# Minibinder design against a bacterial Gfo/Idh/MocA family oxidoreductase

Target sequence: MTLRWGIIGCGDVAERKGGPAIWGVKGSELVAVMRRDATKAEDFARRHGARRWYTKAEELLADPEVNAVYVATPPYLHHHYTVKAAEAGKHVMCEKPMAMNVQQCREMITACKEKGVFFRK

Starting binder: SKHKGVLVIVFSEDGGKFSGEIEFVVKGEASDDDKQWFKELKASFDSAVQKVIDDAKAAGEKDADKVMVKLMAAARQVVLEAMQ

A model of the two together, with the target as the first chain:
Amino acid sequence: MTLRWGIIGCGDVAERKGGPAIWGVKGSELVAVMRRDATKAEDFARRHGARRWYTKAEELLADPEVNAVYVATPPYLHHHYTVKAAEAGKHVMCEKPMAMNVQQCREMITACKEKGVFFRK
Amino acid sequence: SKHKGVLVIVFSEDGGKFSGEIEFVVKGEASDDDKQWFKELKASFDSAVQKVIDDAKAAGEKDADKVMVKLMAAARQVVLEAMQ
Repeated sequence: MTLRWGIIGCGDVAERKGGPAIWGVKGSELVAVMRRDATKAEDFARRHGARRWYTKAEELLADPEVNAVYVATPPYLHHHYTVKAAEAGKHVMCEKPMAMNVQQCREMITACKEKGVFFRK
Repeated sequence: SKHKGVLVIVFSEDGGKFSGEIEFVVKGEASDDDKQWFKELKASFDSAVQKVIDDAKAAGEKDADKVMVKLMAAARQVVLEAMQ
């Protein structure tokens, strides 16, 4: 199986951390990126070899080639996009500062469980 | 595919203290096979996370971003292996 990553919020955090951590190894590749600014999304895709770029997260989440999502938005959007990605049947990885209290972290995990998601390979 | 569900991974850092959480999310009740598979996956994940943290402490690493990159890479590798 290959991990085929989409990035929601392909900005500075994703550029600093995502490449070293996620793609460029056998079995783990970047296929799509999303950022609200179309010029920046297209530029990120070109520089990192993503096959597609999007300006809306729901478009990336509907991409059948994407099976894993790195949520790299500003922290206040982490809960929303983590839940949405899990609802779309994608594996999710998210970096969250502890300063966004423990309750917000628990709510993300609980919300994913309550939505009852599927992943089919 | 043997296991139906998604993995949700959340890493956090505060003042040089790191944590990582992984959960397996399914619709309805997970099968006994899924529960055992995830128990083993979580043990591997927890071990890999702790090793990264311990190595960073032993090396005196002060760059939280470097540690986080290693945590995410370890998680990606554990997930990739578990999905085979």

All structures and binding outcomes here are predictions from modeled interfaces, not measurements.

## The first strand and binder position 76

The first design changed binder valine 6 to proline, glutamate 13 to arginine and arginine 76 to glutamine. On the target, Val6 had contacted Ala86, Gly89, Lys90 and Phe119, Glu13 the Met98 backbone, and Arg76 Ala21, Val25 and Ser28. Compared with the start, this binder gained predicted affinity and became the baseline. Pro6 made fewer contacts, but Arg13 formed a salt bridge with target Glu95, and Gln76 hydrogen-bonded to target Trp5 and Ser28. Either addition could have helped.

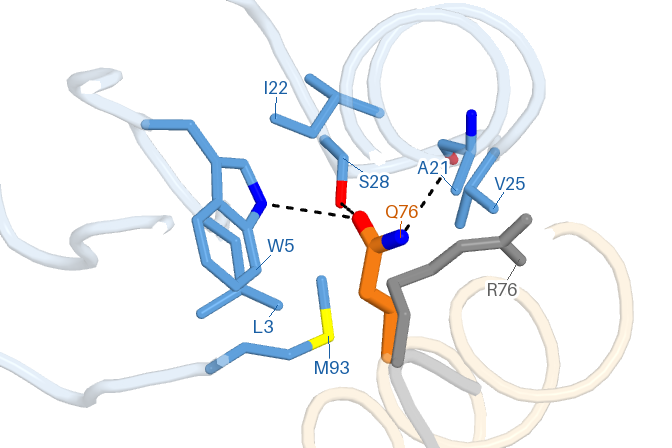
Arginine 76 to glutamine near target Trp5 and Ser28, with the old side chain gray, the new one orange and target residues blue. In every panel, a dashed line is a polar contact in that particular model; the text counts only contacts that most of the models share.

Next came leucine 7 to isoleucine, valine 10 to serine and glutamine 76 to methionine. Leu7 had paired with target His91 and Val92, Val10 had touched target Cys94, Lys96 and Met108, and Gln76 had held its new hydrogen bonds. The design was flagged for a predicted loss of affinity. Ile7 kept the pairing, and Met76 traded hydrogen bonds for nonpolar contacts. Ser10 retained only target Lys96, so lost packing there may have contributed.

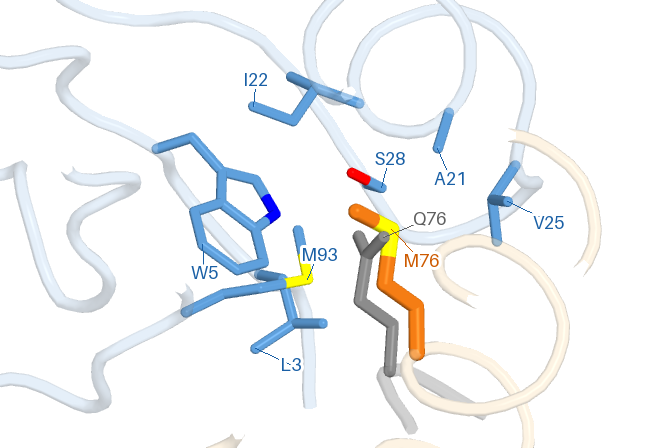
Glutamine 76 to methionine among target Leu3, Trp5, Ile22 and Met93.

The third design changed lysine 27 to glutamate, aspartate 65 to glutamine and glutamine 76 to arginine. Lys27 had grazed target Gly116, Asp65 had formed salt bridges with target Arg16 and Lys17, and Gln76 had bonded to target Trp5 and Ser28. With these replacements, the binder was expected to bind far worse. Neutral Gln65 lost both salt bridges and Arg76 lost those two hydrogen bonds, each a plausible cost.

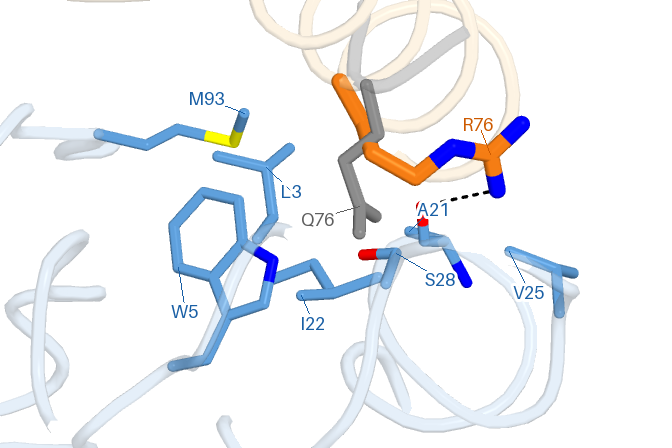
Glutamine 76 to arginine near target Ala21, Val25 and Ser28.

## The paired strand edge

Another design changed leucine 7 to tryptophan, phenylalanine 11 to isoleucine and aspartate 14 to glutamine. On the target, Leu7 had rested against His91, Phe11 against Met93, and Asp14 had formed a salt bridge with Lys96. The predicted effect was to leave binding about as it was. Trp7 reached target Leu3 and Trp5, perhaps offsetting the lost Met93 and Lys96 contacts. The backbone pairing, which does not directly involve side chains, survived.

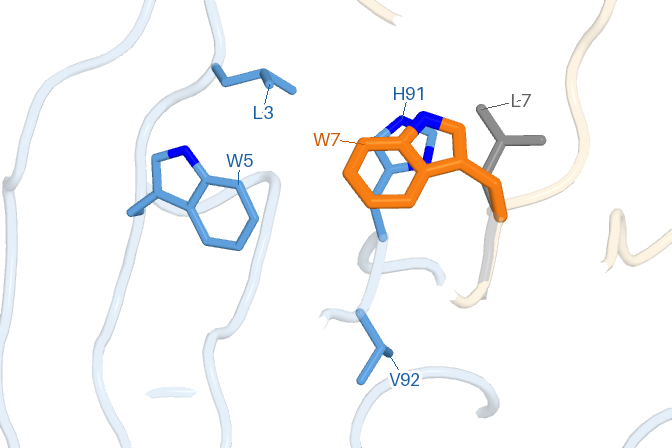
Leucine 7 to tryptophan beside target Leu3, Trp5, His91 and Val92.

Leucine 7 to asparagine was then combined with valine 8 to alanine and valine 26 to isoleucine. The original residues had lain against target His91, Val92 and Phe118, respectively. The model suggested that affinity fell far below the baseline. Asn7 kept the backbone bonds, but Ala8 and Ile26 only skimmed the target. Asparagine and alanine also favor strands less than the residues they replaced, which may have compounded the thinner packing.

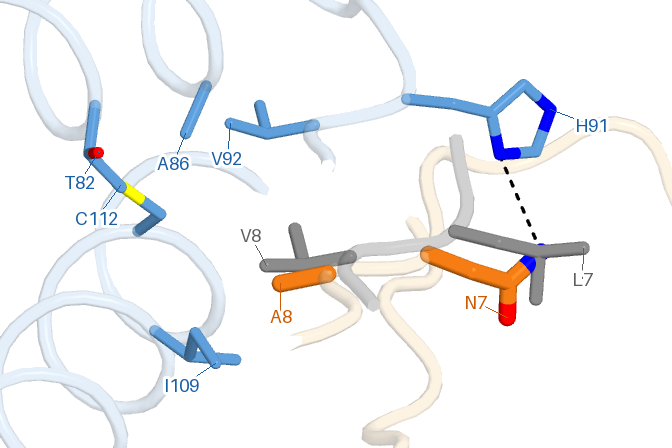
Leucine 7 to asparagine and valine 8 to alanine near target His91 and Val92.

## The second helix and its neighboring strands

The sixth design changed aspartate 65 to tyrosine, methionine 68 to proline and glutamine 77 to histidine. On the target, Asp65 had engaged Arg16 and Lys17, Met68 had touched Lys17 and Glu95, and Gln77 had brushed Val25. The computed verdict was a severely impaired binder. It adopted a different pose, with Tyr65 bonding to target Glu95 and Pro68 meeting target Arg120. Removing the negative charge and putting proline in a helix were both likely liabilities.

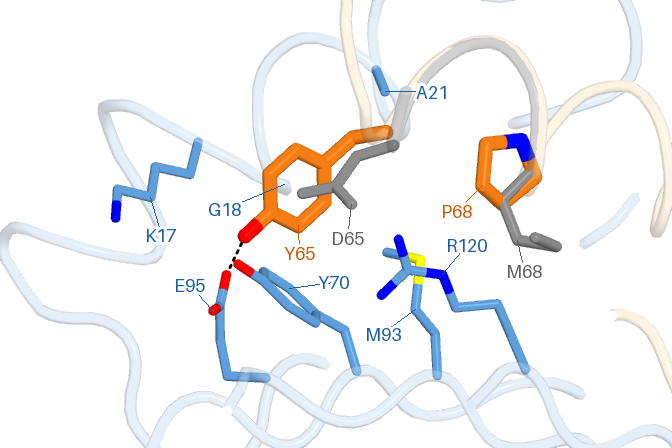
Aspartate 65 to tyrosine and methionine 68 to proline, with target Lys17, Glu95 and Arg120, and the old binder overlaid on the new pose.

Phenylalanine 11 to isoleucine returned alongside phenylalanine 24 to tryptophan and leucine 80 to threonine. Phe11 had paired with target Cys94 and Lys96, Phe24 had grazed target Phe118, and Leu80 had covered the target's first three residues and Gly27. Against the baseline, this binder showed a large loss of predicted affinity. The pose changed, Ile11 paired with target Phe119 instead, and Thr80 kept only target Met1. Since Ile11 had been tolerated earlier, suspicion fell more on the other replacements.

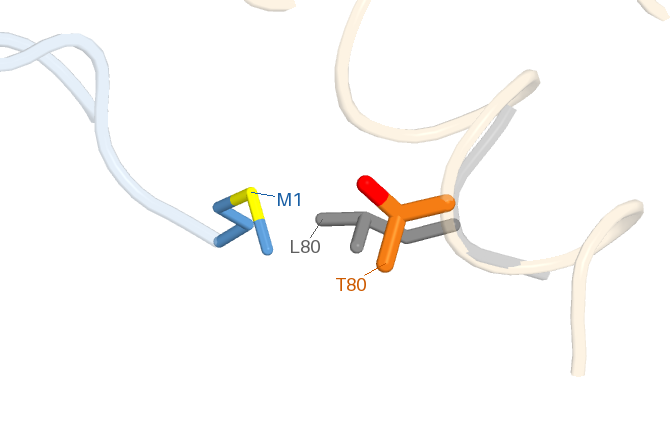
Leucine 80 to threonine beside target Met1, with the old binder overlaid on the new pose.

The next replacements were serine 12 to tryptophan, lysine 27 to arginine and lysine 42 to tryptophan. Ser12 had contacted target Lys96, Lys27 had skimmed target Gly116, and Lys42 had no steady partner. The design was flagged as making little difference to predicted affinity. None of the new side chains made more than glancing contact, so their bulk apparently added little. The salt bridge from binder Arg13 to target Glu95 disappeared without evident cost.

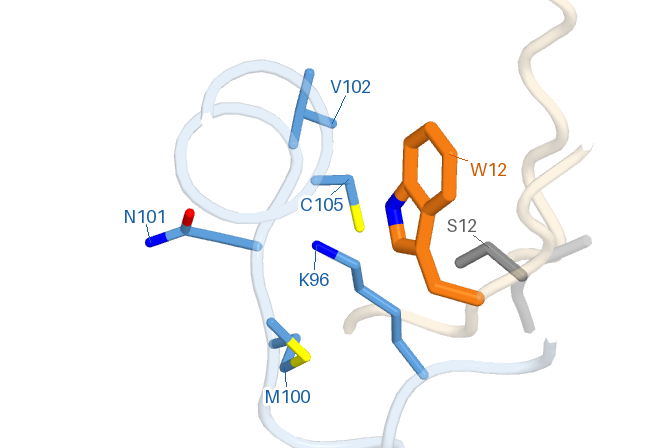
Serine 12 to tryptophan near target Lys96 and Met100.

Valine 8 to serine, isoleucine 9 to lysine and methionine 72 to tyrosine followed. Val8 had touched target Val92, while Ile9 and Met72 had both pressed against target Met93. With these changes, binding was predicted to be far worse. The model could not place the binder reliably, leaving no contacts to interpret. Introducing charge and bulk around nonpolar Met93 was one possible cause.

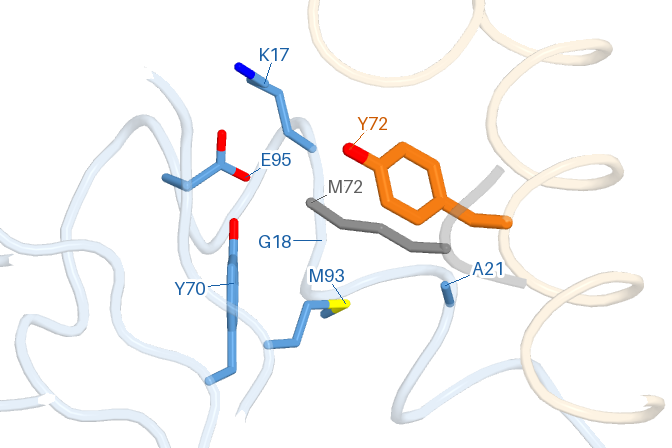
Methionine 72 to tyrosine with target Tyr70 and Met93.

The tenth design changed arginine 13 to valine, phenylalanine 24 to arginine and glutamine 76 to isoleucine. On the target, Arg13 had paired with Glu95, Phe24 had brushed Phe118, and Gln76 had bonded to Trp5, Ala21 and Ser28. The modeled effect was to weaken binding greatly. The pose shifted, Val13 and Arg24 had no steady partners, and Ile76 moved to target Met1 and His91. Both designs replacing Phe24 had changed pose, hinting that it supported the binder's own fold.

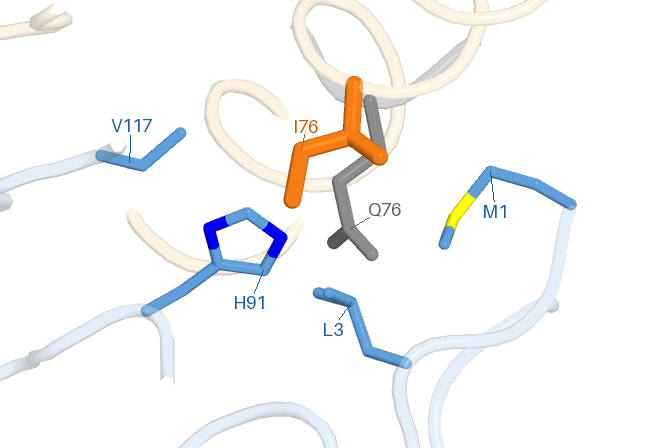
Glutamine 76 to isoleucine near target Met1 and His91, with the old binder overlaid on the new pose.

Aspartate 65 to glutamate came with valine 69 to glutamine and methionine 72 to valine. On the target, Asp65 had bridged Arg16 and Lys17, Val69 had touched Lys17, Pro20 and Ala21, and Met72 had reached Tyr70 and Met93. The model suggested much lower affinity. Glu65 kept only the Arg16 salt bridge, Gln69 lost Ala21, and the shorter Val72 lost Tyr70. Side-chain shape probably mattered along this helix, even with the charge preserved.

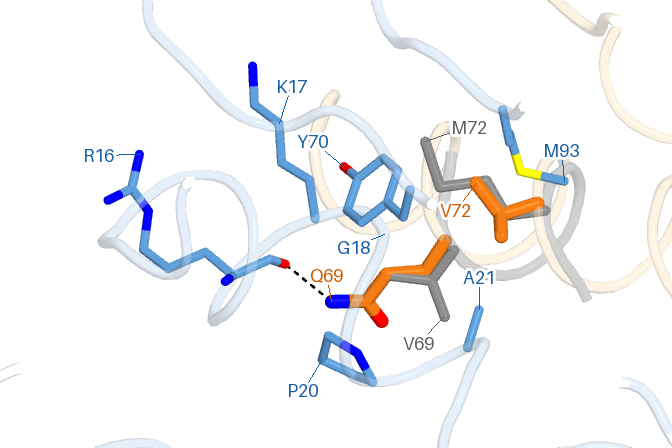
Methionine 72 to valine and valine 69 to glutamine near target Arg16, Ala21 and Met93.

## The target's N-terminal surface and the Met93 patch

The twelfth design changed proline 6 to valine, lysine 35 to glutamate and glutamine 76 to isoleucine. Pro6 had touched target Gly89 and Lys90, Lys35 had no steady contact, and Gln76 had bonded to target Trp5, Ala21 and Ser28. The computed verdict was an improved binder, which became the baseline. Val6 regained target Ala86, Ile76 nestled against target Trp5, Ala21, Ile22 and Val25, and Glu35 stayed clear of the target. Nonpolar packing plausibly helped, though Ile76 had fared poorly with different accompanying replacements.

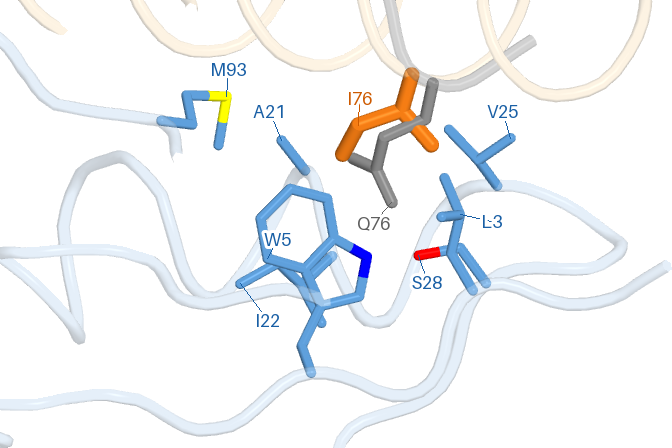
Glutamine 76 to isoleucine among target Trp5, Ala21, Ile22 and Val25.

Isoleucine 9 to tryptophan, valine 69 to methionine and leucine 80 to glutamine came next. On the target, Ile9 had contacted Met93, Val69 had met Lys17, Pro20 and Ala21, and Leu80 had covered Thr2, Leu3 and Gly27. Compared with the new baseline, predicted affinity was about unchanged. Met69 kept only target Lys17, but Trp9 added target Trp5, and Gln80 bonded to the target backbone at Leu3, Lys26 and Ser28. Gains and losses may have canceled.

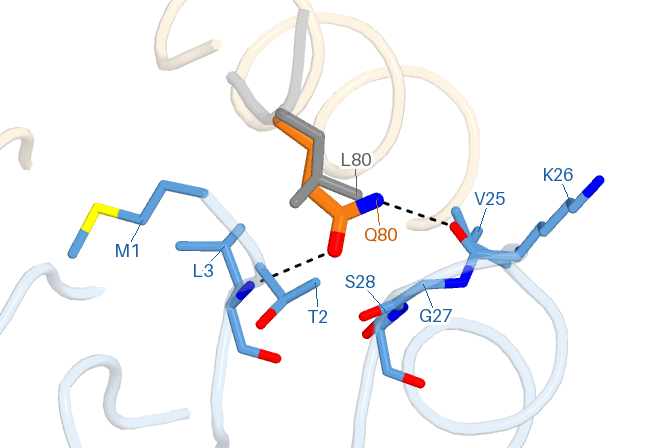
Leucine 80 to glutamine near target Leu3, Lys26 and Ser28.

Another design changed leucine 7 to serine, aspartate 14 to glutamate and methionine 72 to leucine. On the target, Leu7 had lain against His91, Asp14 had grazed Lys96 and Met98, and Met72 had contacted Tyr70 and Met93. It was flagged for a predicted drop in affinity. Leu72 retained both partners and Glu14 remained peripheral. Ser7 kept its backbone bonds but lost the packing against His91, a plausible source of the decline.

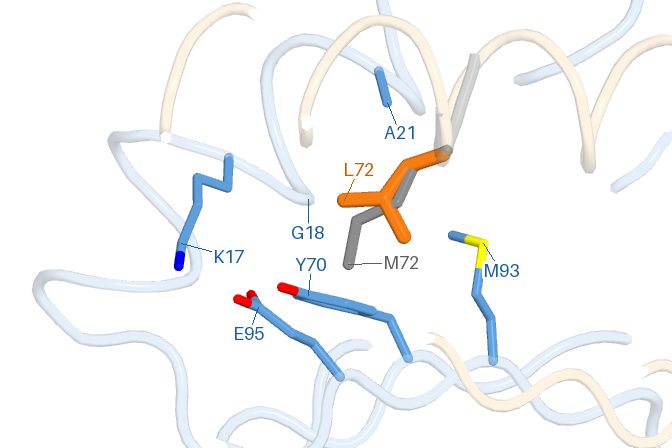
Methionine 72 to leucine beside target Lys17, Tyr70 and Met93.

Isoleucine 9 to arginine was tried with valine 26 to methionine and methionine 68 to histidine. Ile9 had paired with target Val92 and Cys94 beside Met93, Val26 had skimmed target Val117 to Phe119, and Met68 had touched target Lys17 and Glu95. This binder was expected to bind far worse. Its strand slipped, with Val6 now pairing with target Val92 and Arg9 displaced to target Met98. As with lysine, a charge at position 9 seemed ill suited to the nonpolar patch.

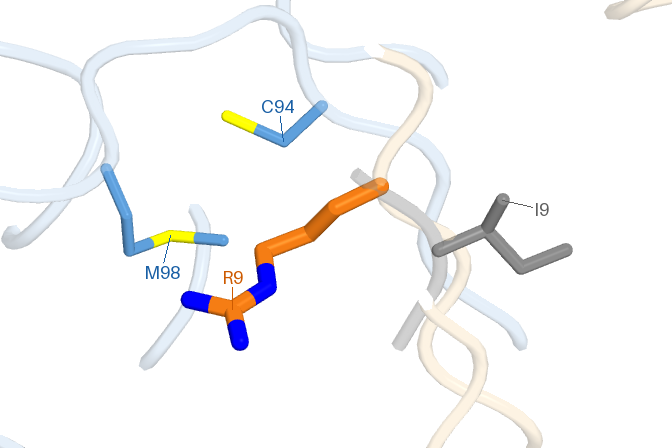
Isoleucine 9 to arginine near target Cys94 and Met98, with the old binder overlaid on the new pose.

Alanine 30 to valine accompanied valine 69 to isoleucine and valine 79 to isoleucine. Ala30 had no steady partner, Val69 had touched target Lys17, Pro20 and Ala21, and Val79 had met target Leu3. The predicted effect was to leave binding essentially as it was. Both isoleucines kept the same partners, suggesting room for an extra carbon, while Val30 only brushed target Phe118 and Arg120.

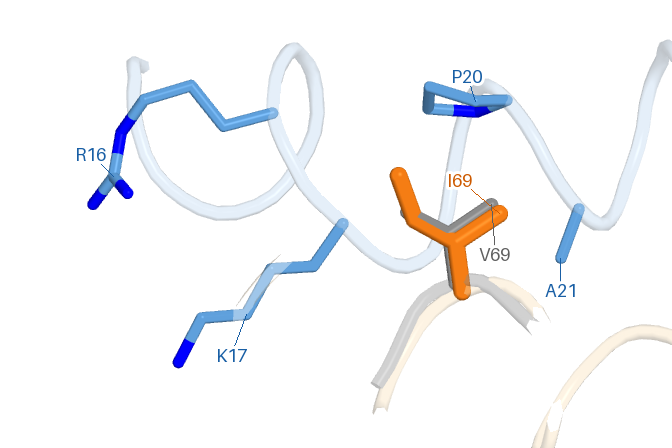
Valine 69 to isoleucine beside target Lys17, Pro20 and Ala21.

## What the target wants from a binder

The twelfth design was the best overall, with far better predicted binding than the start and a confidently modeled interface. It carried forward Arg13, Glu35 and Ile76, with Val6 restored.

Final binder: SKHKGVLVIVFSRDGGKFSGEIEFVVKGEASDDDEQWFKELKASFDSAVQKVIDDAKAAGEKDADKVMVKLMAAAIQVVLEAMQ

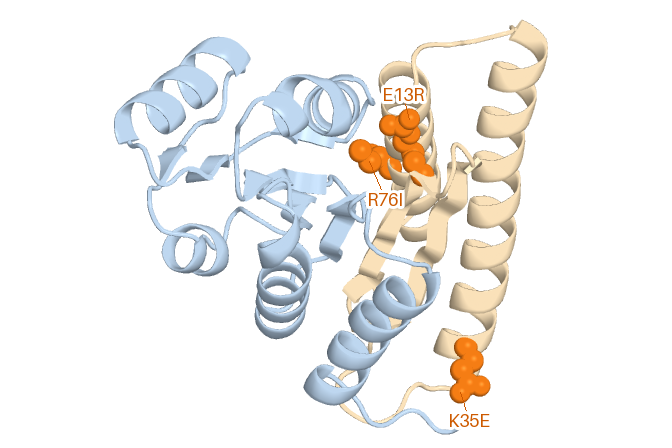
The final complex, with the target pale blue, the binder pale orange and side chains differing from the start as orange spheres.

Because replacements came in groups, preferences at single positions remained inferences. The predictions favored a binder strand paired through positions 7, 9 and 11 with target Val92, Cys94 and Lys96, carrying nonpolar side chains from 6 through 11. Tryptophan was tolerated at 7 and 9.

On the binder's second helix, they favored Asp65 against target Arg16 and Lys17, valine or isoleucine at 69, and methionine at 68 and 72. Position 76 suited isoleucine against target Trp5, Ile22 and Val25, or hydrogen-bonding glutamine, while position 80 accepted leucine or glutamine.

The predictions argued against positive charge at 9, small or polar residues at 7, 8 and 10, proline within the helix, and replacing Phe24 or Asp65.